A glutamate on a short loop, just where a strand gives way to a helix, is the landmark of this site on the DUF7683 domain-containing protein from Streptomyces. Around it lie aromatic rings, prolines and other charged side chains. The binder is an antibody Fv. All structures and outcomes here are computed, and none has been measured.

Target: MRIVVARYEKDADSPDSVTDLSTVDVNAVSAMLGVPAAELTDVYPLEKPHRSELQRLTGVGLDLDHYEYFLEVLAD

Starting antibody: VH: QVQLVQSGAEVKKPGSSVKVSCKASGGTFRLYAISWVRQAPGQGLEWMGGISQFFDITNYAQKFQGRVTITADESTSTAYMELSSLRSEDTAVYYCARSLRRSPSAIGIWGQGTMVTVSS VL: DIQMTQSPSTLSASVGDRVTITCRASRDINEFLAWYQQKPGKAPKLLIYLADDLESGVPSRFSGSGSGTEFTLTISSLQPDDFATYYCQQNLIGSPPTFGGGTKVEIK

Here is the predicted structure of the unmutated complex.
Amino acid sequence: MRIVVARYEKDADSPDSVTDLSTVDVNAVSAMLGVPAAELTDVYPLEKPHRSELQRLTGVGLDLDHYEYFLEVLAD
Amino acid sequence: QVQLVQSGAEVKKPGSSVKVSCKASGGTFRLYAISWVRQAPGQGLEWMGGISQFFDITNYAQKFQGRVTITADESTSTAYMELSSLRSEDTAVYYCARSLRRSPSAIGIWGQGTMVTVSS
Amino acid sequence: DIQMTQSPSTLSASVGDRVTITCRASRDINEFLAWYQQKPGKAPKLLIYLADDLESGVPSRFSGSGSGTEFTLTISSLQPDDFATYYCQQNLIGSPPTFGGGTKVEIK
């Protein structure tokens, strides 16, 4: 399981930033999203309620006025 | 400036299928998710499923799993919802709606609705 | 699925009244709640998303509050255009969206 945070400019077809979360505890990601760890298989939008915990876990700040952010669960 | 225009009202017999279209104008069609929501006469709103072309994801409410098919055609900016094995309880107005984001987290812009009547 | 319980089901009020509608989720949905207005024969219109964020073009007399399981929609001074049915909707990530049963706001 590989987890990334992808940042997209409005109307962009590809992310302009990807942060790999290989060192982050999967259980902490599960708790932040409210999704059981065994069910982390999809793409999850990152919204204002996630800002504080995401910053704490990853150092990624959400600038939701200018960007869209998604947590993407990828196969190894 | 974005508009969602749905196909016209339909009268169907029990056991048949219906396919409702939802044409988007304005904006970038593939970047936003389309949801389908229905409302029976005098009743509340019920989410049926949605599609994100950008992420290639289609999700269905458990109640409709196996009876509903949601698709999209980017070349015509049109989404479709097909409901099979129709029953009288499926009589409702069917709405398409565009999300505020590339995946369905909140629904912003709604089509005008399509009345589907199922009667013998 | 997450059940949304909305109250009251019907509310009678006069122009100028302060109106409060409540919505309760069957489990913690954080701030992932939206409010919609629907008039007869029309599609729903988004008023508020993320519990308290006002959609563009929505009058400032509308406000939302709450988190977790308890949410409110408030109309500070009811206007003639506000007689409608209101729905809450949860969209907690990883769960299928579900709506409350609606609150019809009628002229007293």

Residues marked heavy or light belong to the antibody and are numbered sequentially along each chain; all others are the target's. Each variant is compared with the baseline, the best design so far.

## Heavy T28E

Heavy Thr28, in CDR-H1, only grazes Asp11. With T28E, computed binding is essentially unchanged, and the baseline stays. The glutamate makes no lasting contact, so this position probably lies too far out to matter much.

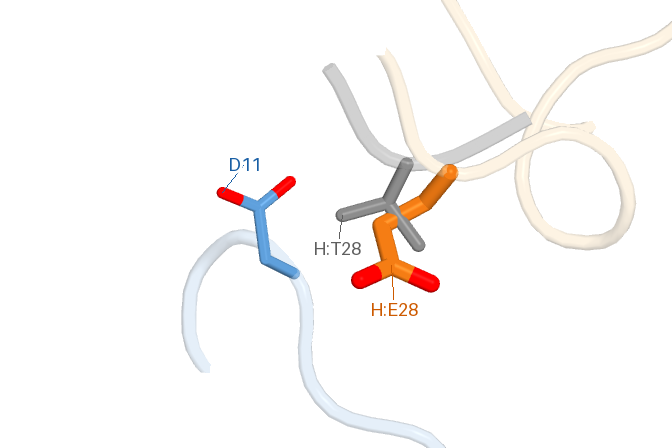
Heavy T28E near Asp11, with the old side chain gray, the new one orange and the target blue. These views use one predicted model apiece and draw its polar contacts as dashes; the text counts only contacts that most of the models share.

## Heavy F54M with light F32Q and D52W

Heavy Phe54 rests against Tyr8 and Asp13, light Phe32 covers Glu47, Pro49 and His50, and light Asp52 forms a salt bridge with Lys48. Replacing all three is predicted to diminish binding sharply. The antibody can no longer be placed with confidence. Two rings and a charge pair disappear together, so no single substitution can be blamed.

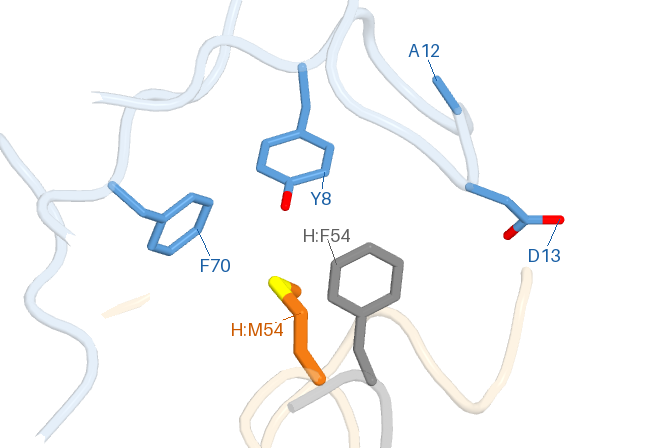
Heavy F54M, laid onto the earlier pose, with Tyr8, Ala12, Asp13 and Phe70.

## Light F32W

Here only light Phe32 changes, its ring against Glu47, Pro49 and His50 giving way to tryptophan. Computed binding goes down, and no reliable pose emerges. The larger indole may fit poorly where a phenyl ring sits well.

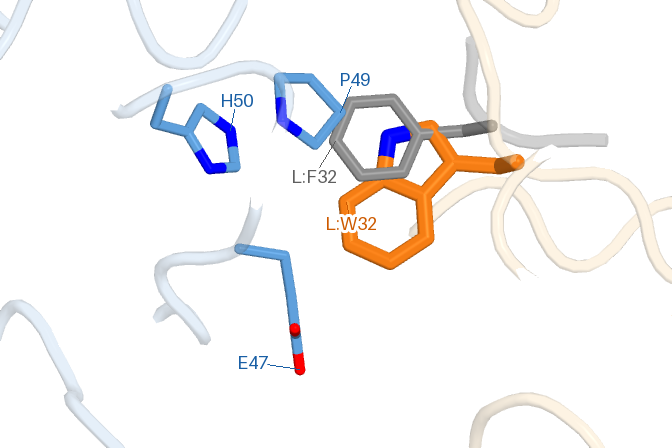
Light F32W beside Glu47, Pro49 and His50.

## Heavy L31I and R102K with light L50K

Heavy Leu31 touches Asp11, and light Leu50 touches Pro49. Heavy Arg102 lies against Tyr8 and Phe70, hydrogen-bonds to the backbone of Glu9 and Ala12, and pairs with Glu68. Computed binding goes down steeply when all three are replaced, leaving the pose uncertain. Lysine keeps arginine's charge but lacks its flat, multiply bonding tip, a plausible cost that cannot be separated from the other substitutions.

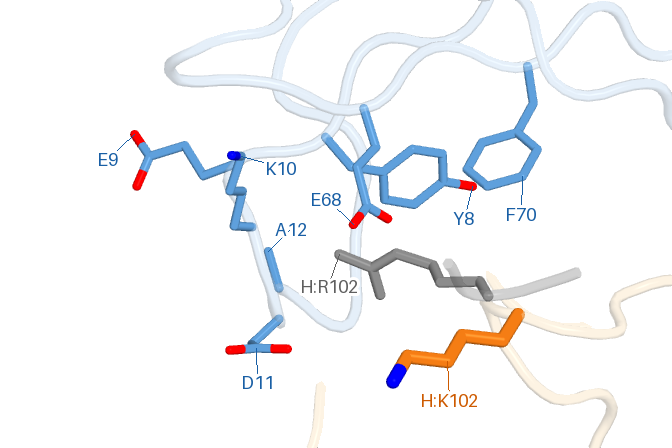
Heavy R102K among Tyr8, Glu9, Ala12, Glu68 and Phe70.

## Light D53Q

Light Asp53, in CDR-L2, also forms a salt bridge with Lys48. D53Q is predicted to diminish binding, and the model finds no dependable placement. Glutamine is polar but neutral, which suggests that the negative charge matters here.

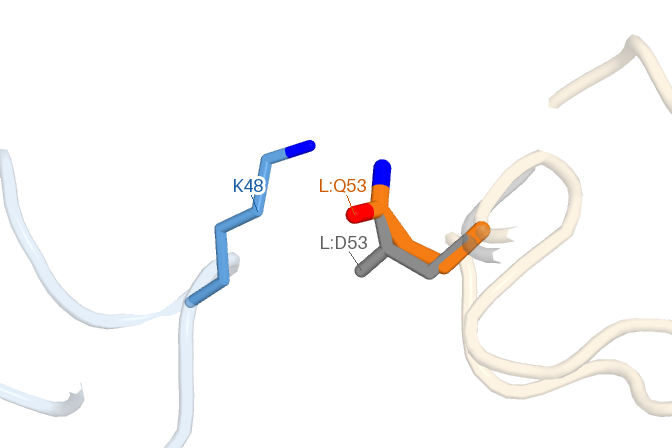
Light D53Q next to Lys48.

## Heavy S52L

Heavy Ser52, in CDR-H2, has no persistent contact with the target. With leucine in its place, computed binding goes up greatly, and S52L joins the baseline. The leucine makes no steady contact either, so its contacts do not explain the gain. It might support the loop carrying heavy Phe54 and Phe55.

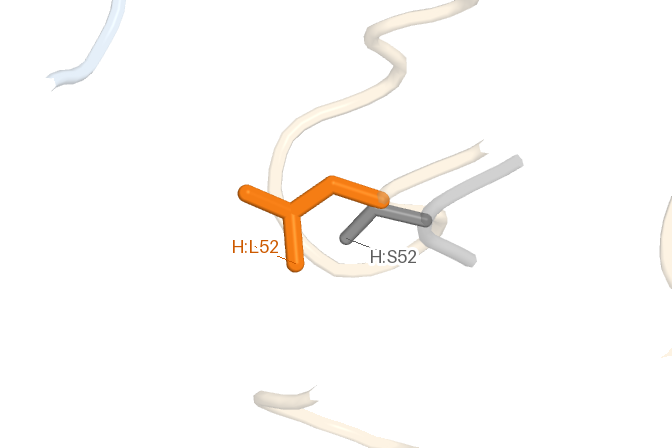
Heavy S52L, with no target residue close enough to draw.

## Heavy R30T with light N30F and I93R

Heavy Arg30 pairs with Asp13, light Asn30 brushes Pro49, and light Ile93 sits on Tyr44 and Pro45. Together, the substitutions are predicted to diminish binding greatly. Light Phe30 reaches Gly34, and light Arg93 keeps the old packing while adding a hydrogen bond to the Val43 backbone. However, heavy Thr30 loses the salt bridge and light Leu50 leaves Lys48. These losses may outweigh the new contacts.

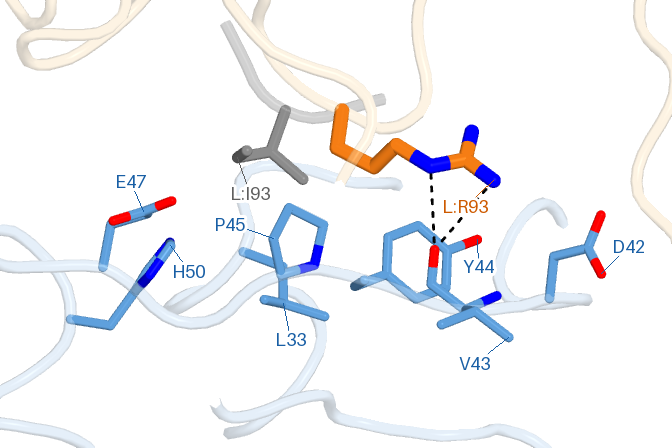
Light I93R near Val43, Tyr44 and Pro45.

## Heavy S103L

Heavy Ser103, in CDR-H3, hydrogen-bonds to Glu47 in the current baseline. S103L makes computed binding go down a long way. Leucine packs against Val43, Tyr44, Pro45 and Phe70, but heavy Ser103 and Ser105 both give up their bonds to Glu47, and heavy Ile57 leaves Asp42 and Val43. In this loop, the added packing apparently cannot repay those losses.

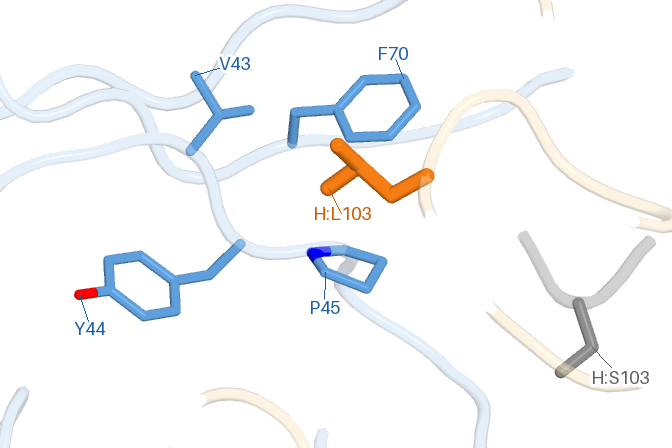
Heavy S103L with Val43, Tyr44, Pro45 and Phe70, the old binder laid onto the new pose.

## Light I93F

Light Ile93, in CDR-L3, lies on Tyr44 and Pro45. Phenylalanine here is predicted to boost binding, and I93F is carried forward. The partners stay the same, but a flat ring probably meets the tyrosine and proline rings better than a branched chain does.

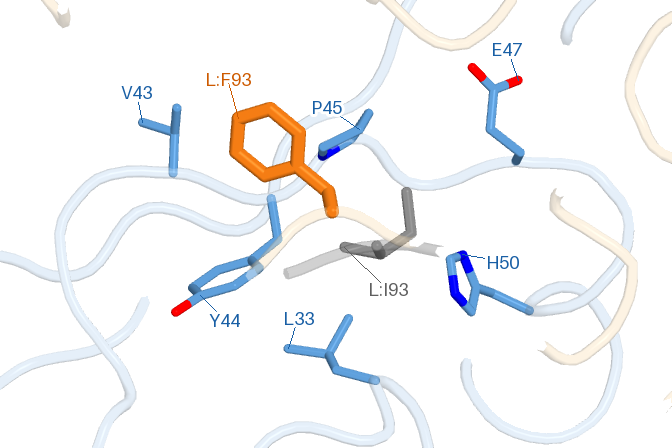
Light I93F with Tyr44, Pro45 and neighboring residues.

## Heavy S103L on the new baseline

Heavy Ser103 now bonds to Glu47 and, through its backbone, to Glu68. With leucine there, computed binding goes down. The side chain again settles on Val43, Tyr44, Pro45 and Phe70, and trading polar bonds for that patch seems unfavorable.

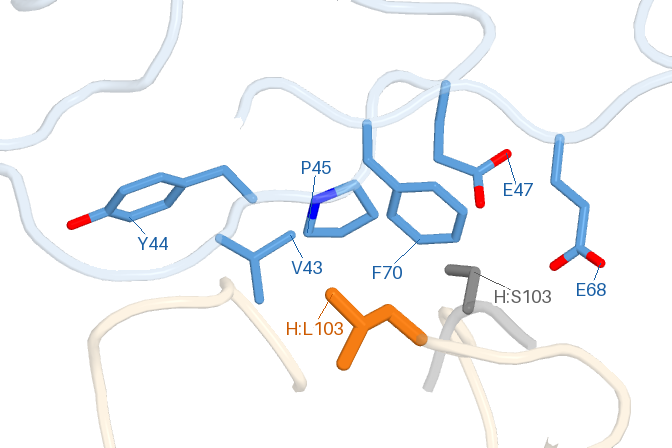
Heavy S103L among Val43, Tyr44, Pro45, Glu47, Glu68 and Phe70.

## Heavy R30G

R30G strips away the heavy Arg30 side chain, which pairs with Asp13. It is predicted to diminish binding severely. Glycine makes no steady contact, although heavy Arg101 gains packing on Glu68. The threonine variant lost the same salt bridge, making that the likely shared cause; glycine may also loosen the loop.

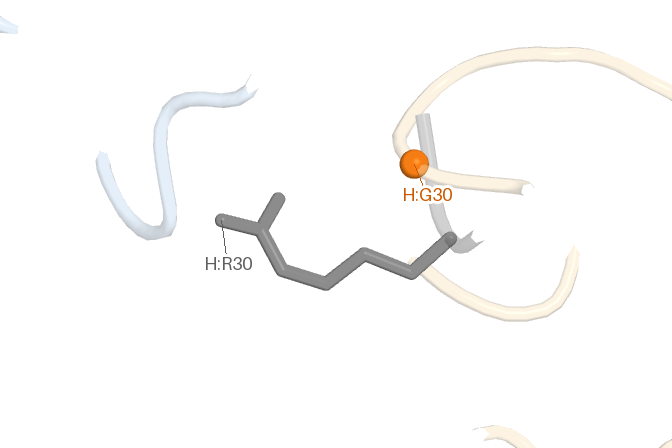
Heavy R30G, the old binder laid onto the new pose, with no target residue close enough to draw.

## Heavy Q53L, S103L and P104V

Heavy Gln53 has no steady contact, heavy Ser103 bonds to Glu47 and Glu68, and heavy Pro104 skims Pro45. With all three replaced, computed binding goes up, and this variant becomes the baseline.

Heavy Leu53 stays clear of the target. Heavy Leu103 now lies against Glu47, while heavy Val104 packs on Pro45 and bonds to Glu47 through its backbone. Heavy Arg101 gains the Ala12 backbone and Phe70, and heavy Arg102 comes near the like-charged Lys10. Unlike proline, valine has a backbone NH to donate, which may help the loop accommodate a leucine that was costly alone. Still, the gain belongs to the three together.

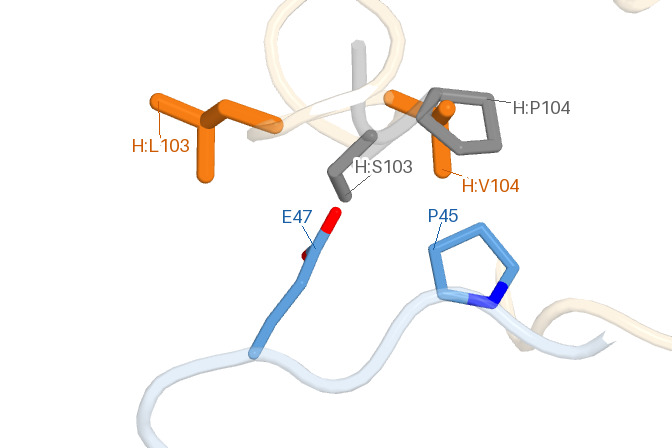
Heavy S103L and P104V with Pro45 and Glu47, the old binder laid onto the new pose.

## Heavy S105N

Heavy Ser105 holds Glu47 through both its hydroxyl and its backbone. Asparagine here sends computed binding far down. It makes no steady contact, and the pose shifts: heavy Arg101 abandons Ala12 and Glu68 for Glu47, and heavy Tyr32 bonds to Asp11. The amide is probably too long to reproduce serine's close grip.

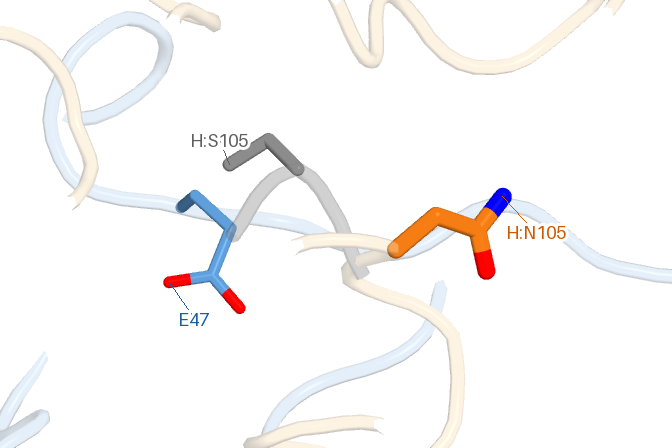
Heavy S105N beside Glu47.

## Light F32Y, L92I and G94Y

Light Phe32 covers Glu47, Pro49 and His50, light Leu92 touches Gly34, and light Gly94 just reaches Val35 and Tyr44. The combination is predicted to diminish binding greatly. Light Tyr32 only grazes Glu47 and His50, light Ile92 loses contact, and light Tyr94 merely brushes Leu33, Gly34 and Val35. Added bulk may disturb the close packing, though the individual effects are unresolved.

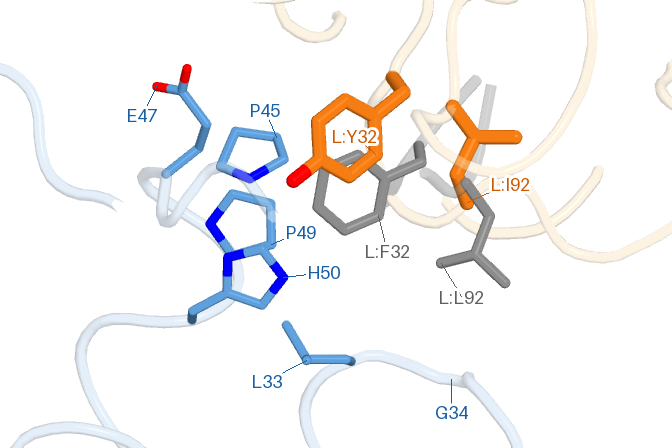
Light F32Y and L92I near Leu33, Gly34, Pro45, Glu47, Pro49 and His50.

## Light F32N

F32N puts a small polar amide in place of the light Phe32 ring on Glu47, Pro49 and His50. Computed binding goes down heavily, with no trustworthy pose. Taken with the tryptophan, tyrosine and glutamine variants, this suggests a need for a nonpolar ring of about phenylalanine's size.

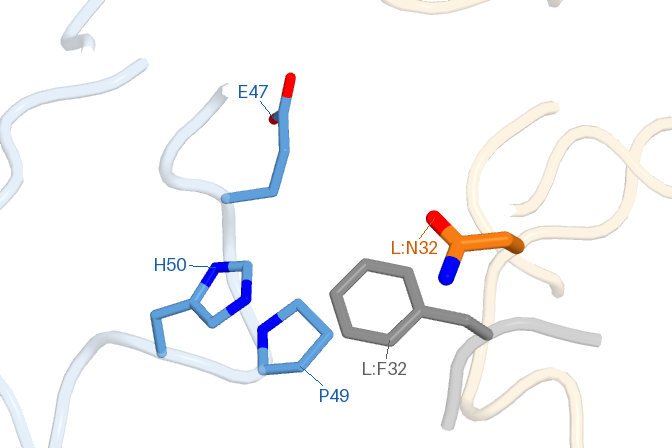
Light F32N with Glu47, Pro49 and His50.

## Heavy R102I

Heavy Arg102 now forms salt bridges with Asp11 and Glu68, close to Lys10. R102I is predicted to diminish binding drastically, and the placement becomes uncertain. Isoleucine cannot pair with either acid. Since the lysine variant also fared poorly, arginine's shape may count along with its charge.

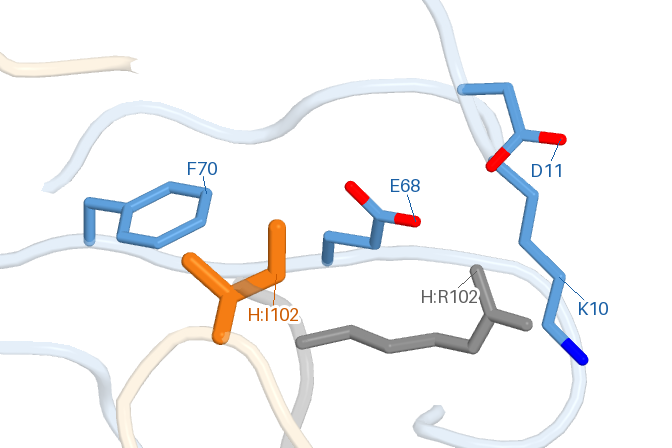
Heavy R102I, laid onto the earlier pose, with Lys10, Asp11, Glu68 and Phe70.

## Light F93I

F93I returns light Phe93, resting on Tyr44 and Pro45, to its original isoleucine. Computed binding goes down markedly. Isoleucine touches the same pair, but heavy Arg102 loses Asp11, heavy Val104 loses its bond to Glu47, and heavy Ile57 leaves Asp42. The ring may help seat the whole interface.

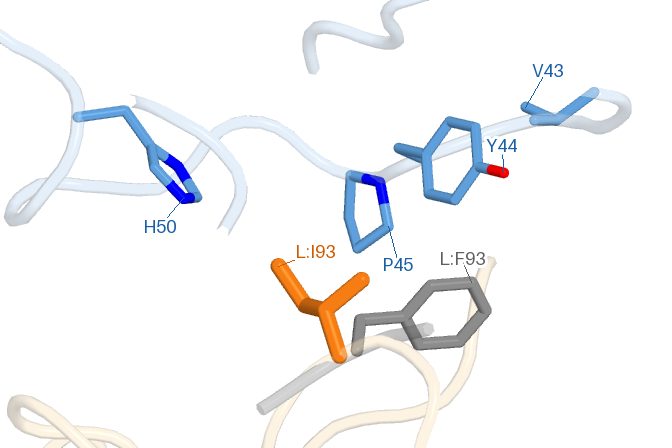
Light F93I with Val43, Tyr44, Pro45 and His50.

The best design carries heavy S52L, Q53L, S103L and P104V with light I93F. Its modelled interface is confident, and its predicted binding is far stronger than at the start.

Final antibody: VH: QVQLVQSGAEVKKPGSSVKVSCKASGGTFRLYAISWVRQAPGQGLEWMGGILLFFDITNYAQKFQGRVTITADESTSTAYMELSSLRSEDTAVYYCARSLRRLVSAIGIWGQGTMVTVSS VL: DIQMTQSPSTLSASVGDRVTITCRASRDINEFLAWYQQKPGKAPKLLIYLADDLESGVPSRFSGSGSGTEFTLTISSLQPDDFATYYCQQNLFGSPPTFGGGTKVEIK

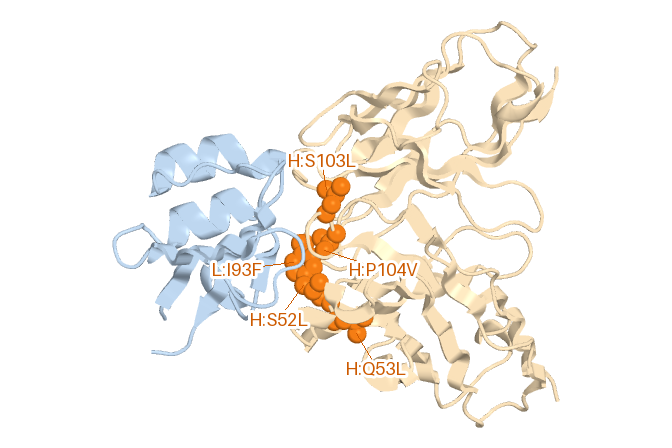
The final complex, with the target pale blue, the antibody pale orange and the changed side chains as orange spheres.

The predictions favor a binder that grips Glu47 closely, using a small hydroxyl at heavy 105 and backbone bonds from CDR-H3. They favor phenylalanine on either side: light 32 over Pro49 and His50, and light 93 on Tyr44 and Pro45. Charges should complement the target, with heavy Arg102 at Asp11 and Glu68 and light Asp53 at Lys48. Heavy Arg30 is also worth keeping, although its bridge to Asp13 is not evident in the final model. Heavy Phe54 and Phe55 cover Tyr8, Val43 and Phe70, but neither was tested alone. Leucine is favored at heavy 52 despite making no steady contact.

The predictions argue against removing those charges, enlarging heavy Ser105, or making light Phe32 bulkier or more polar. They also disfavor leucine at heavy 103 on its own; it appears in an improved design only alongside heavy Leu53 and Val104.